# Swaps in an antibody Fv against a PqqD family protein

Target, a PqqD family protein from Bacteroidota (possibly a single domain): MRLKRKLAISENGFIFDPTTGESFSTNNEGIEIIQLLNQQKSDEEIKKYFIENYDIDETGFERSYLDFVTTLRYFNLIEDEQN

Starting Fv: VH: QVQLVQSGAEVKKPGSSVKVSCKASGGSISDFVVSWVRQAPGQGLEWMGWIDSLFDMTNYAQKFQGRVIITADESSNTAYMELNSLKSEDTAVYYCAKGPVGTRTPDGLTRGGGLDIWGQGTMVTVSS VL: DIVLTQTPLSLPVSLGDQASISCRSSQSVVDSDGYNALHWYLQKPGQSPKLLIYKISNRYSGVPDRFSGSGSGTDFTLKISRVEAEDLGVYFCSQTQPAVRYTFGAGTKLELK

In silico complex, binder last:
Amino acid sequence: MRLKRKLAISENGFIFDPTTGESFSTNNEGIEIIQLLNQQKSDEEIKKYFIENYDIDETGFERSYLDFVTTLRYFNLIEDEQN
Amino acid sequence: QVQLVQSGAEVKKPGSSVKVSCKASGGSISDFVVSWVRQAPGQGLEWMGWIDSLFDMTNYAQKFQGRVIITADESSNTAYMELNSLKSEDTAVYYCAKGPVGTRTPDGLTRGGGLDIWGQGTMVTVSS
Amino acid sequence: DIVLTQTPLSLPVSLGDQASISCRSSQSVVDSDGYNALHWYLQKPGQSPKLLIYKISNRYSGVPDRFSGSGSGTDFTLKISRVEAEDLGVYFCSQTQPAVRYTFGAGTKLELK
Repeated sequence: MRLKRKLAISENGFIFDPTTGESFSTNNEGIEIIQLLNQQKSDEEIKKYFIENYDIDETGFERSYLDFVTTLRYFNLIEDEQN
Repeated sequence: QVQLVQSGAEVKKPGSSVKVSCKASGGSISDFVVSWVRQAPGQGLEWMGWIDSLFDMTNYAQKFQGRVIITADESSNTAYMELNSLKSEDTAVYYCAKGPVGTRTPDGLTRGGGLDIWGQGTMVTVSS
Repeated sequence: DIVLTQTPLSLPVSLGDQASISCRSSQSVVDSDGYNALHWYLQKPGQSPKLLIYKISNRYSGVPDRFSGSGSGTDFTLKISRVEAEDLGVYFCSQTQPAVRYTFGAGTKLELK
């Protein structure tokens, strides 16, 4: 799973879709999740990364991560696997 | 049930700014997206933007880009909409509303549903 | 932007009449899941808008069954089978397609003759 390749994504969390003209902004944790998704890390790999590098419990991360990905999908920012 | 209560009416001069608050109760502001919609007197509804406070993710209508700032404060359970460089055309009732993204009902309203819970509205009058 | 065109803009009725309100979109409002993200709101005088119908035809909790929504593609209809006094006000259609800006129709005022 990754974000759409057409998106312009800045290091400070600005996301621009040139086909719709829509802009989004997110915080540092959101940026890091997006970077890992774009490296095609699995959900499990992303979870392990955050648990190992931050003081966060597994259940708290899983809930927050699922909600974030749901938001990305809702706003059509996730690349379809087949197109 | 979630309820949204907004700050009181404001009268502003052209060129100034306004910041409207939207306090949630019956649920955490981080559990849903908060949208902002305005309505000029006798006119229809105009979407302004939304915030998902979980990751401070925001999206603004292009018309308001550069003039609107939407924020949320989890400690006070309150979302805010700030509109800068006010003009007489900005005279309107400003609403906050829950949605359209949410995950917490089996009835299917949460994804792509409408704005299901609305604040009472805040009248902002811009006059010289 | 997707333009939503409501007709009529004013709909005078007698209590007990059937009422029908049209909403036409300038392009398809299908979301990424294949659902039509078209919704209907009622705003009574001096009140906030209230959600009536979401995703074309689903009645929101507490909405009477005399309200029904239908349509597909670009043409959508809200019907009231028997108008009651509490149904008077302004009806808005709205779209929340994720890939485009959210928009509202101009409203249809349901009022007594």

The site spanned target strand E22 to S25, loop T26 and N27, helical residues E29, G30, I33 and much of F61 to F75, and loop N76 and L77. Fv residues are labelled VH or VL and numbered sequentially along each chain; unlabelled residues are the target's.

All structures and binding effects were computed, not measured. The starting Fv, the initial running best, could not be placed reliably on the target.

## Step 1: VL R101->F

VL R101, in CDR-L3, had no dependable contacts. In the predictions, replacing it with phenylalanine appeared to compromise binding. The variant also lacked a reliable pose, leaving the cause unclear, and was dropped.

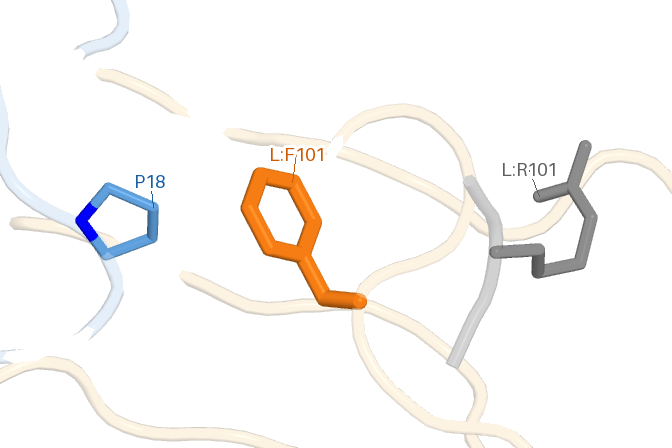
VL R101->F near P18, overlaid, with the old side chain gray, the new orange and the target blue. In every panel, a dashed line is a polar contact in that particular model; the text goes by what most predictions agree on, which may be fewer bonds.

## Step 2: VH M57->I, VH R111->Y, VL P98->R

These positions, in CDR-H2, H3 and L3 respectively, had no known partners. The swaps likely made a looser binder than the running best. No trustworthy pose emerged to explain why, and they were discarded.

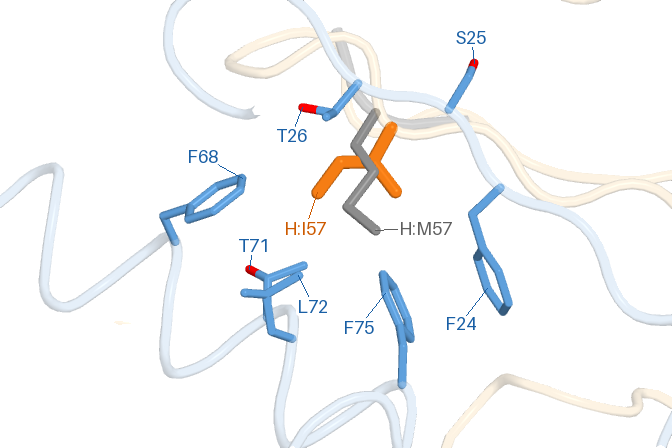
VH M57->I near F24, F68 and L72.

## Step 3: VH L54->I, VL A99->N

VH L54 (CDR-H2) and VL A99 (CDR-L3) likewise had no established contacts. For this variant, predicted affinity rose, and it became the running best. A credible pose appeared, with VH I54 against S64 and VL N99 against N76. Either swap could have helped seat the Fv.

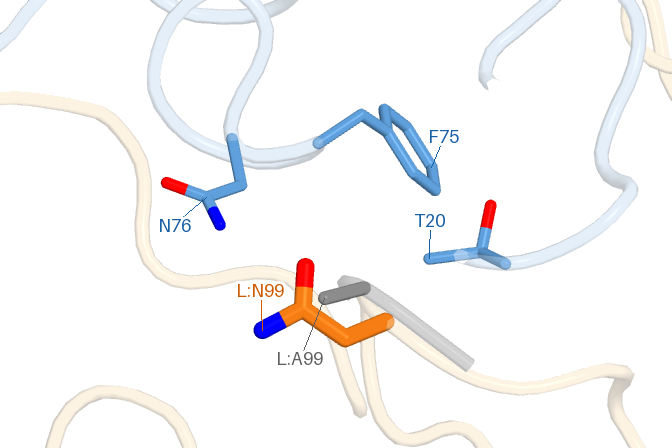
VL A99->N near T20, F75 and N76.

## Step 4: VH D52->K, VH V101->F, VL N99->A

VH D52 (CDR-H2) hydrogen-bonded to T71, VH V101 (CDR-H3) had no stable contact, and VL N99 lay against N76. With these swaps, the binder likely ranked above the running best, and all were kept.

VH K52 retained the hydrogen bond and formed a salt bridge with D67, while VH R104 lost its own. VH F101 found no steady partner, and VL A99 grazed E22. Replacing an acid with a base beside D67 was a plausible, though not isolated, cause.

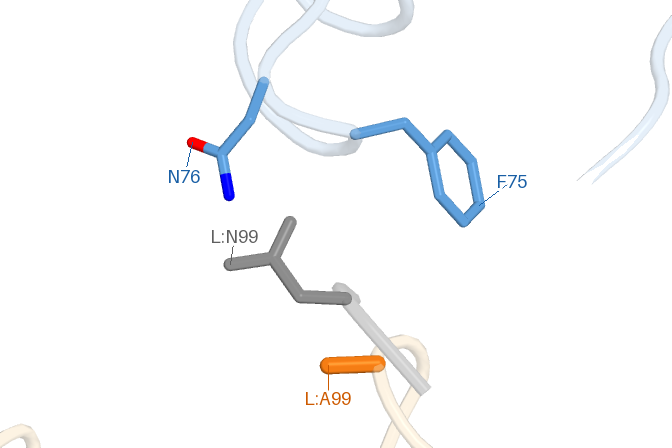
VL N99->A near F75 and N76.

## Step 5: VH F55->R, VH N59->D

In CDR-H2, VH F55 nestled among E29, I33, S64 and F68, its backbone bonded to T26 and N27. VH N59 hydrogen-bonded to E22 and the S23 backbone and touched F24. The pair greatly reduced predicted binding and was rejected. The pose became unreliable, perhaps because arginine suited the partly hydrophobic pocket poorly or aspartate repelled E22.

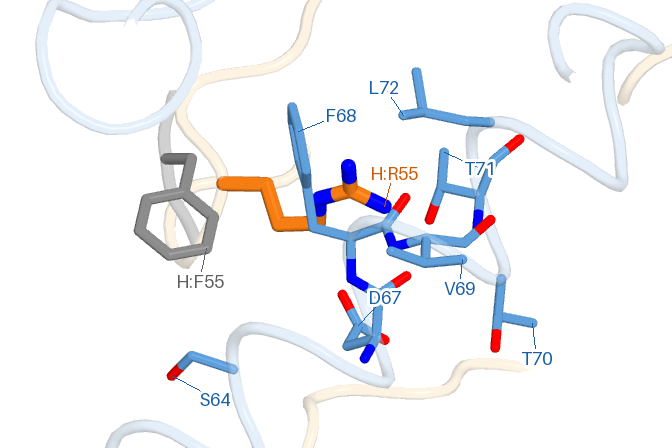
VH F55->R overlaid near S64, D67 and F68.

## Step 6: VH K52->N, VL P98->F

VH K52 bonded to D67 and T71, and VL P98 rested on Y74 and F75. With both replaced, affinity was expected to decrease sharply, so neither swap stayed. No dependable pose remained. Asparagine could not form the salt bridge, and phenylalanine may have crowded the target's rings.

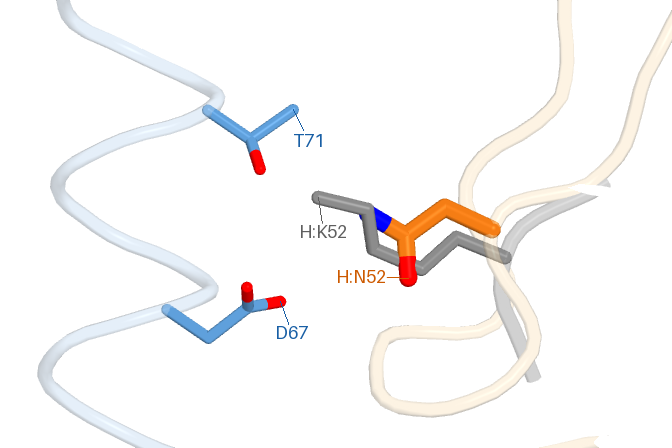
VH K52->N overlaid near D67 and T71.

## Step 7: VH L109->Y, VL R101->Y

VH L109 (CDR-H3) touched T70 and Y74, and VL R101 formed a salt bridge with E22. The swaps appeared neutral in the predictions and were not adopted. VH Y109 met L66 and T70, while VL Y101 lay against E22 and bonded to the G21 and E22 backbone. New contacts may have offset lost ones.

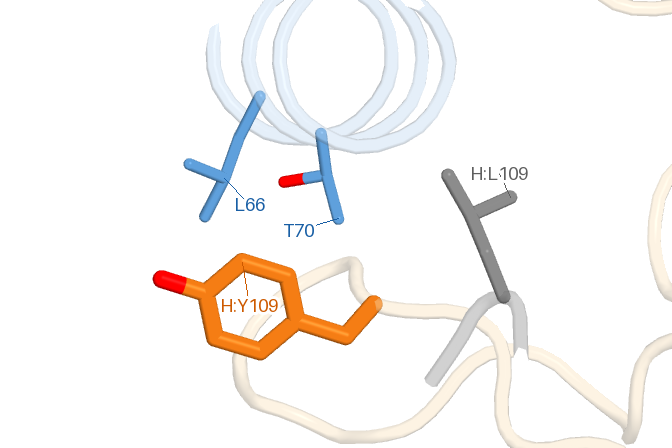
VH L109->Y overlaid near L66 and T70.

## Step 8: VH G102->P

VH G102, in CDR-H3, had no lasting contact. Proline likely made a tighter binder, which became the running best. Its ring sat against Y74 and F75, and VH W50 gained contact with F24, although VH K52 lost its hydrogen bond to T71. Proline probably supplied nonpolar surface for the aromatic patch and stiffened the loop.

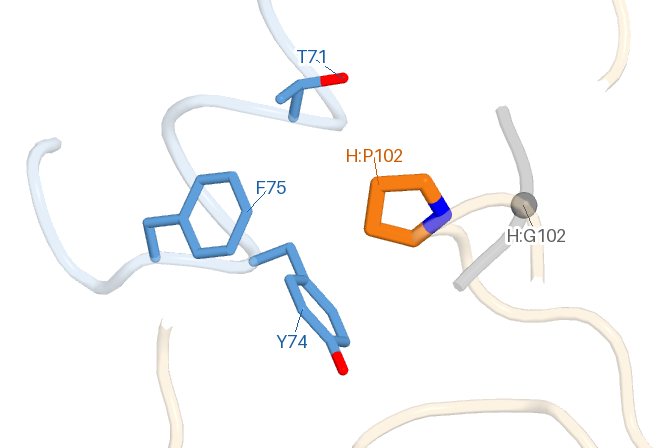
VH G102->P overlaid near T71, Y74 and F75.

## Step 9: VH T58->K, VH P102->G

VH T58 (CDR-H2) paired backbones with S25, and VH P102 contacted Y74 and F75. Predicted affinity fell steeply, and the variant was dropped. VH K58 kept the pairing, but VH G102 lost the aromatic contacts and VH R104 came near the like-charged R63. This fitted a role for proline, though lysine may also have hurt.

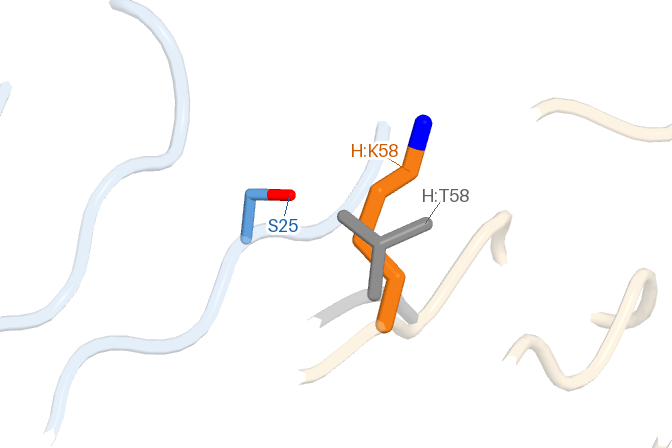
VH T58->K beside S25.

## Step 10: VH F55->L, VH D56->Y

VH F55 filled its pocket, now including G30, and VH D56 touched N27. The variant likely ranked far below the running best and was set aside. VH Y56 still touched N27. VH L55 kept the backbone bonds but lost G30, I33 and S64, suggesting that leucine underfilled the pocket.

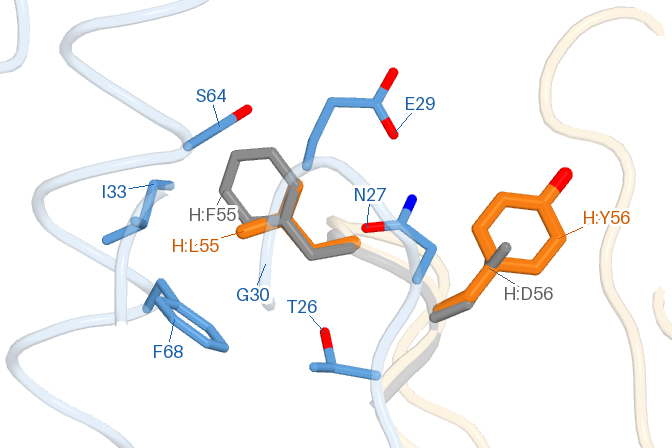
VH F55->L and VH D56->Y near N27, I33 and F68.

## Step 11: VH W50->Y, VL Y35->M

VH W50 (CDR-H2) lay against F24 and F75, while VL Y35 (CDR-L1) had no steady partner. The swaps strongly reduced modelled binding and were discarded. No reliable pose survived; tyrosine may have been too small to span both phenylalanines.

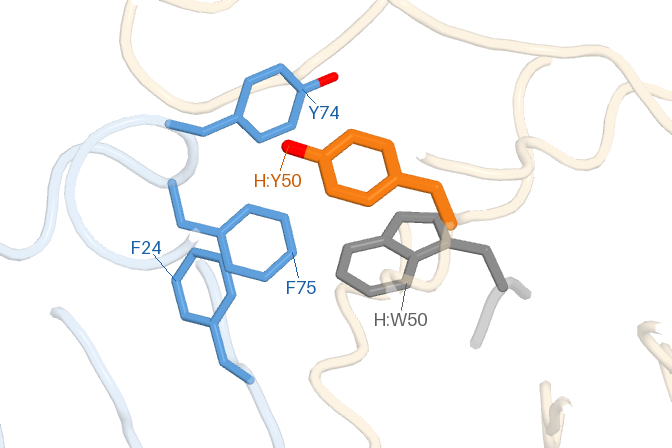
VH W50->Y near F24, Y74 and F75.

## Step 12: VH R104->N, VL V100->M

VH R104 (CDR-H3) brushed T70, and VL V100 (CDR-L3) touched Y74 and F75. After these swaps, affinity was expected to stay put, and the running best stood. VH N104 bonded to D67 through its backbone, while VL M100 lost steady contact. The changes may have cancelled, or mattered little.

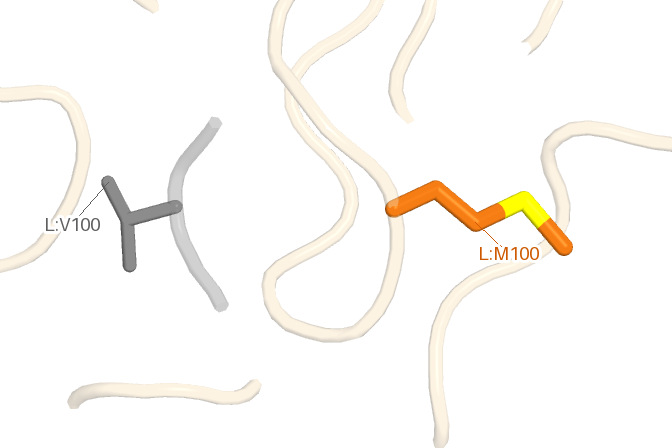
Overlay of VL V100->M.

## Step 13: VH I54->Y, VH F55->N, VH T58->L

VH I54 touched S64 and D67, VH F55 occupied its pocket, and VH T58 paired with S25. The swaps appeared to compromise predicted binding severely and were rejected. The pose became uncertain. A small polar residue at VH 55 was one plausible cause.

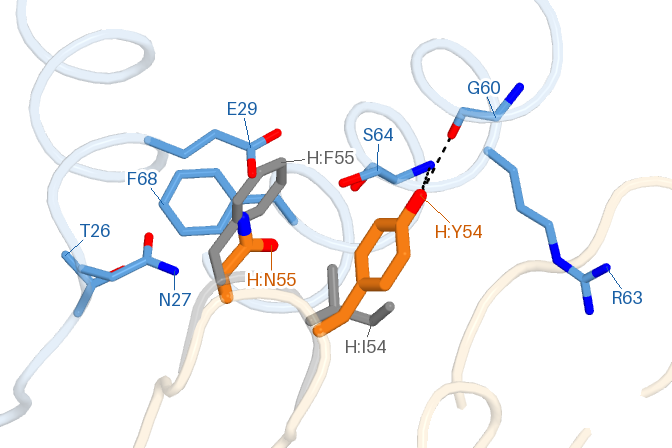
VH F55->N and VH I54->Y near N27, S64 and F68.

## Step 14: VH K52->E, VH I54->K

VH K52 paired with D67 and touched T71; VH I54 met S64 and D67. The swaps likely made a much looser binder and were dropped. VH E52 lost steady contact, while VH K54 and VH R104 both formed salt bridges with D67. A positive charge nearby evidently did not suffice, so its placement or the isoleucine's fit probably mattered.

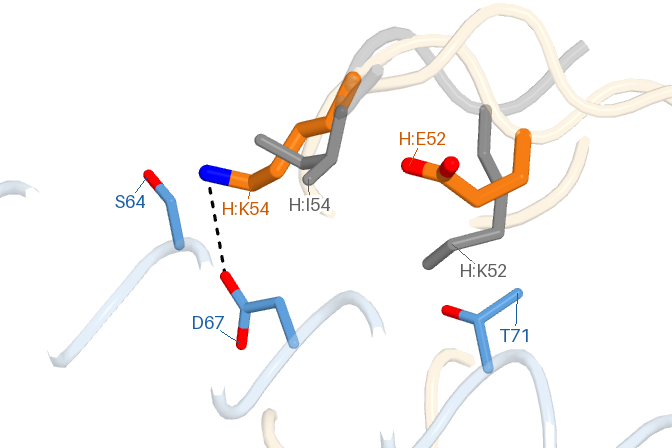
VH I54->K and VH K52->E near S64, D67 and T71.

## Step 15: VH F55->G, VH T58->Y, VH P102->I

The old residues contacted the F68 pocket, S25, and the Y74 and F75 rings, respectively. Predicted affinity fell sharply, and the swaps were not kept. The Fv could no longer be placed reliably. Glycine would have emptied the pocket, though all three could have contributed.

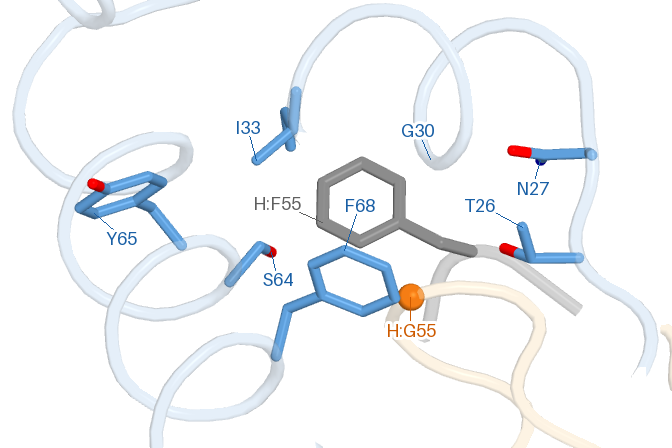
VH F55->G overlaid near G30, I33 and F68.

## Step 16: VH F55->P, VL P98->R

VH F55 held its pocket and backbone bonds, while VL P98 only grazed Y74 and F75. The variant likely ranked far below the running best and was discarded. VL R98 reached N76. VH P55 lost I33 and S64, and the backbone bonds to T26 and N27 shifted to VH D56. Proline's small ring and missing amide hydrogen probably suited this spot poorly.

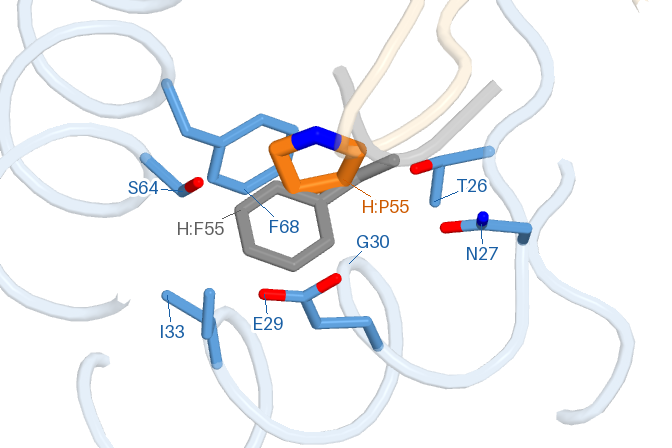
VH F55->P near T26, N27, I33 and F68.

## Step 17: VH V33->L, VH D56->G

VH V33 (CDR-H1) had no stable contact, and VH D56 touched N27. The pair improved predicted binding and became the running best. VH L33 grazed F75, VH G56 skimmed S25 to N27, and VH F101 gained T71, while VH K52 lost T71 and VH M57 lost F75. These contacts explained little; glycine may have eased the CDR-H2 turn.

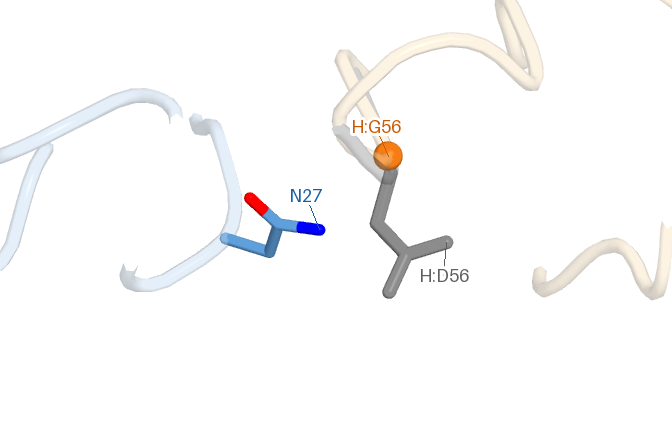
VH D56->G beside N27.

## Step 18: VH G99->I, VL N36->L

Neither VH G99 (CDR-H3) nor VL N36 (CDR-L1) had a steady partner. With both replaced, affinity was expected to stay level, and the swaps were left out. The new side chains made no lasting contact either, which probably explained the result.

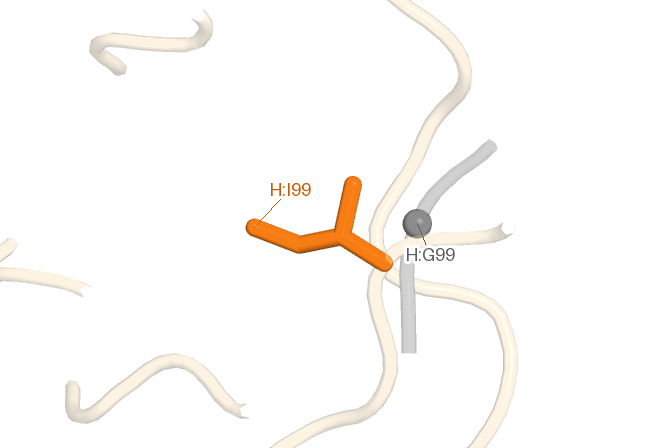
Close-up of VH G99->I.

## The final design

The step 17 design was best overall: VH: QVQLVQSGAEVKKPGSSVKVSCKASGGSISDFLVSWVRQAPGQGLEWMGWIKSIFGMTNYAQKFQGRVIITADESSNTAYMELNSLKSEDTAVYYCAKGPFPTRTPDGLTRGGGLDIWGQGTMVTVSS VL: DIVLTQTPLSLPVSLGDQASISCRSSQSVVDSDGYNALHWYLQKPGQSPKLLIYKISNRYSGVPDRFSGSGSGTDFTLKISRVEAEDLGVYFCSQTQPAVRYTFGAGTKLELK

It carried VH V33->L, D52->K, L54->I, D56->G, V101->F and G102->P, with VL back at its starting sequence. It was predicted to bind far better than the start, with a confidently modelled interface.

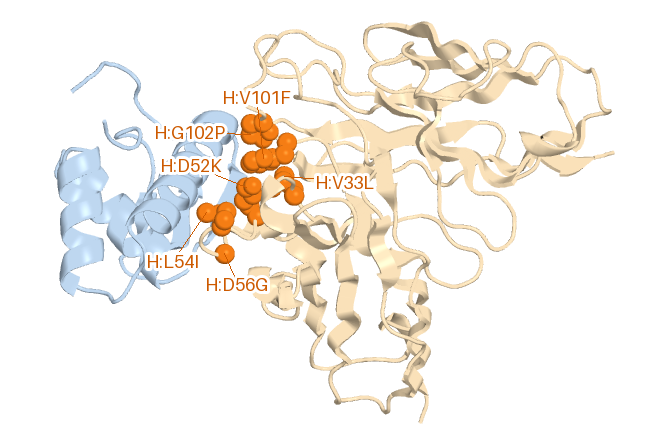
The final complex, with the target pale blue, the binder pale orange and changed side chains as orange spheres.

## What this target wants

The predictions favored an interface led by CDR-H2: phenylalanine at VH 55 in the pocket by I33 and F68, lysine at VH 52 opposite D67, and isoleucine at VH 54 against S64. VH F55, T58 and N59 also hydrogen-bonded along S23 to N27.

The target's hydrophobic face favored nonpolar partners: VH W50 on F24 and F75, VH M57 on F24 and L72, and VH P102 on Y74, the only gain traced to a single swap. VH R111 on Y74 and VL A99 to R101 completed the rim, where VL V100 and R101 seemed replaceable.

The predictions argued against smaller or charged residues at VH 55, losing the lysine at VH 52, and shrinking VH W50 or P102, although each was tested only alongside other swaps. Added hydrophobic bulk that missed the target brought no predicted gain in step 18.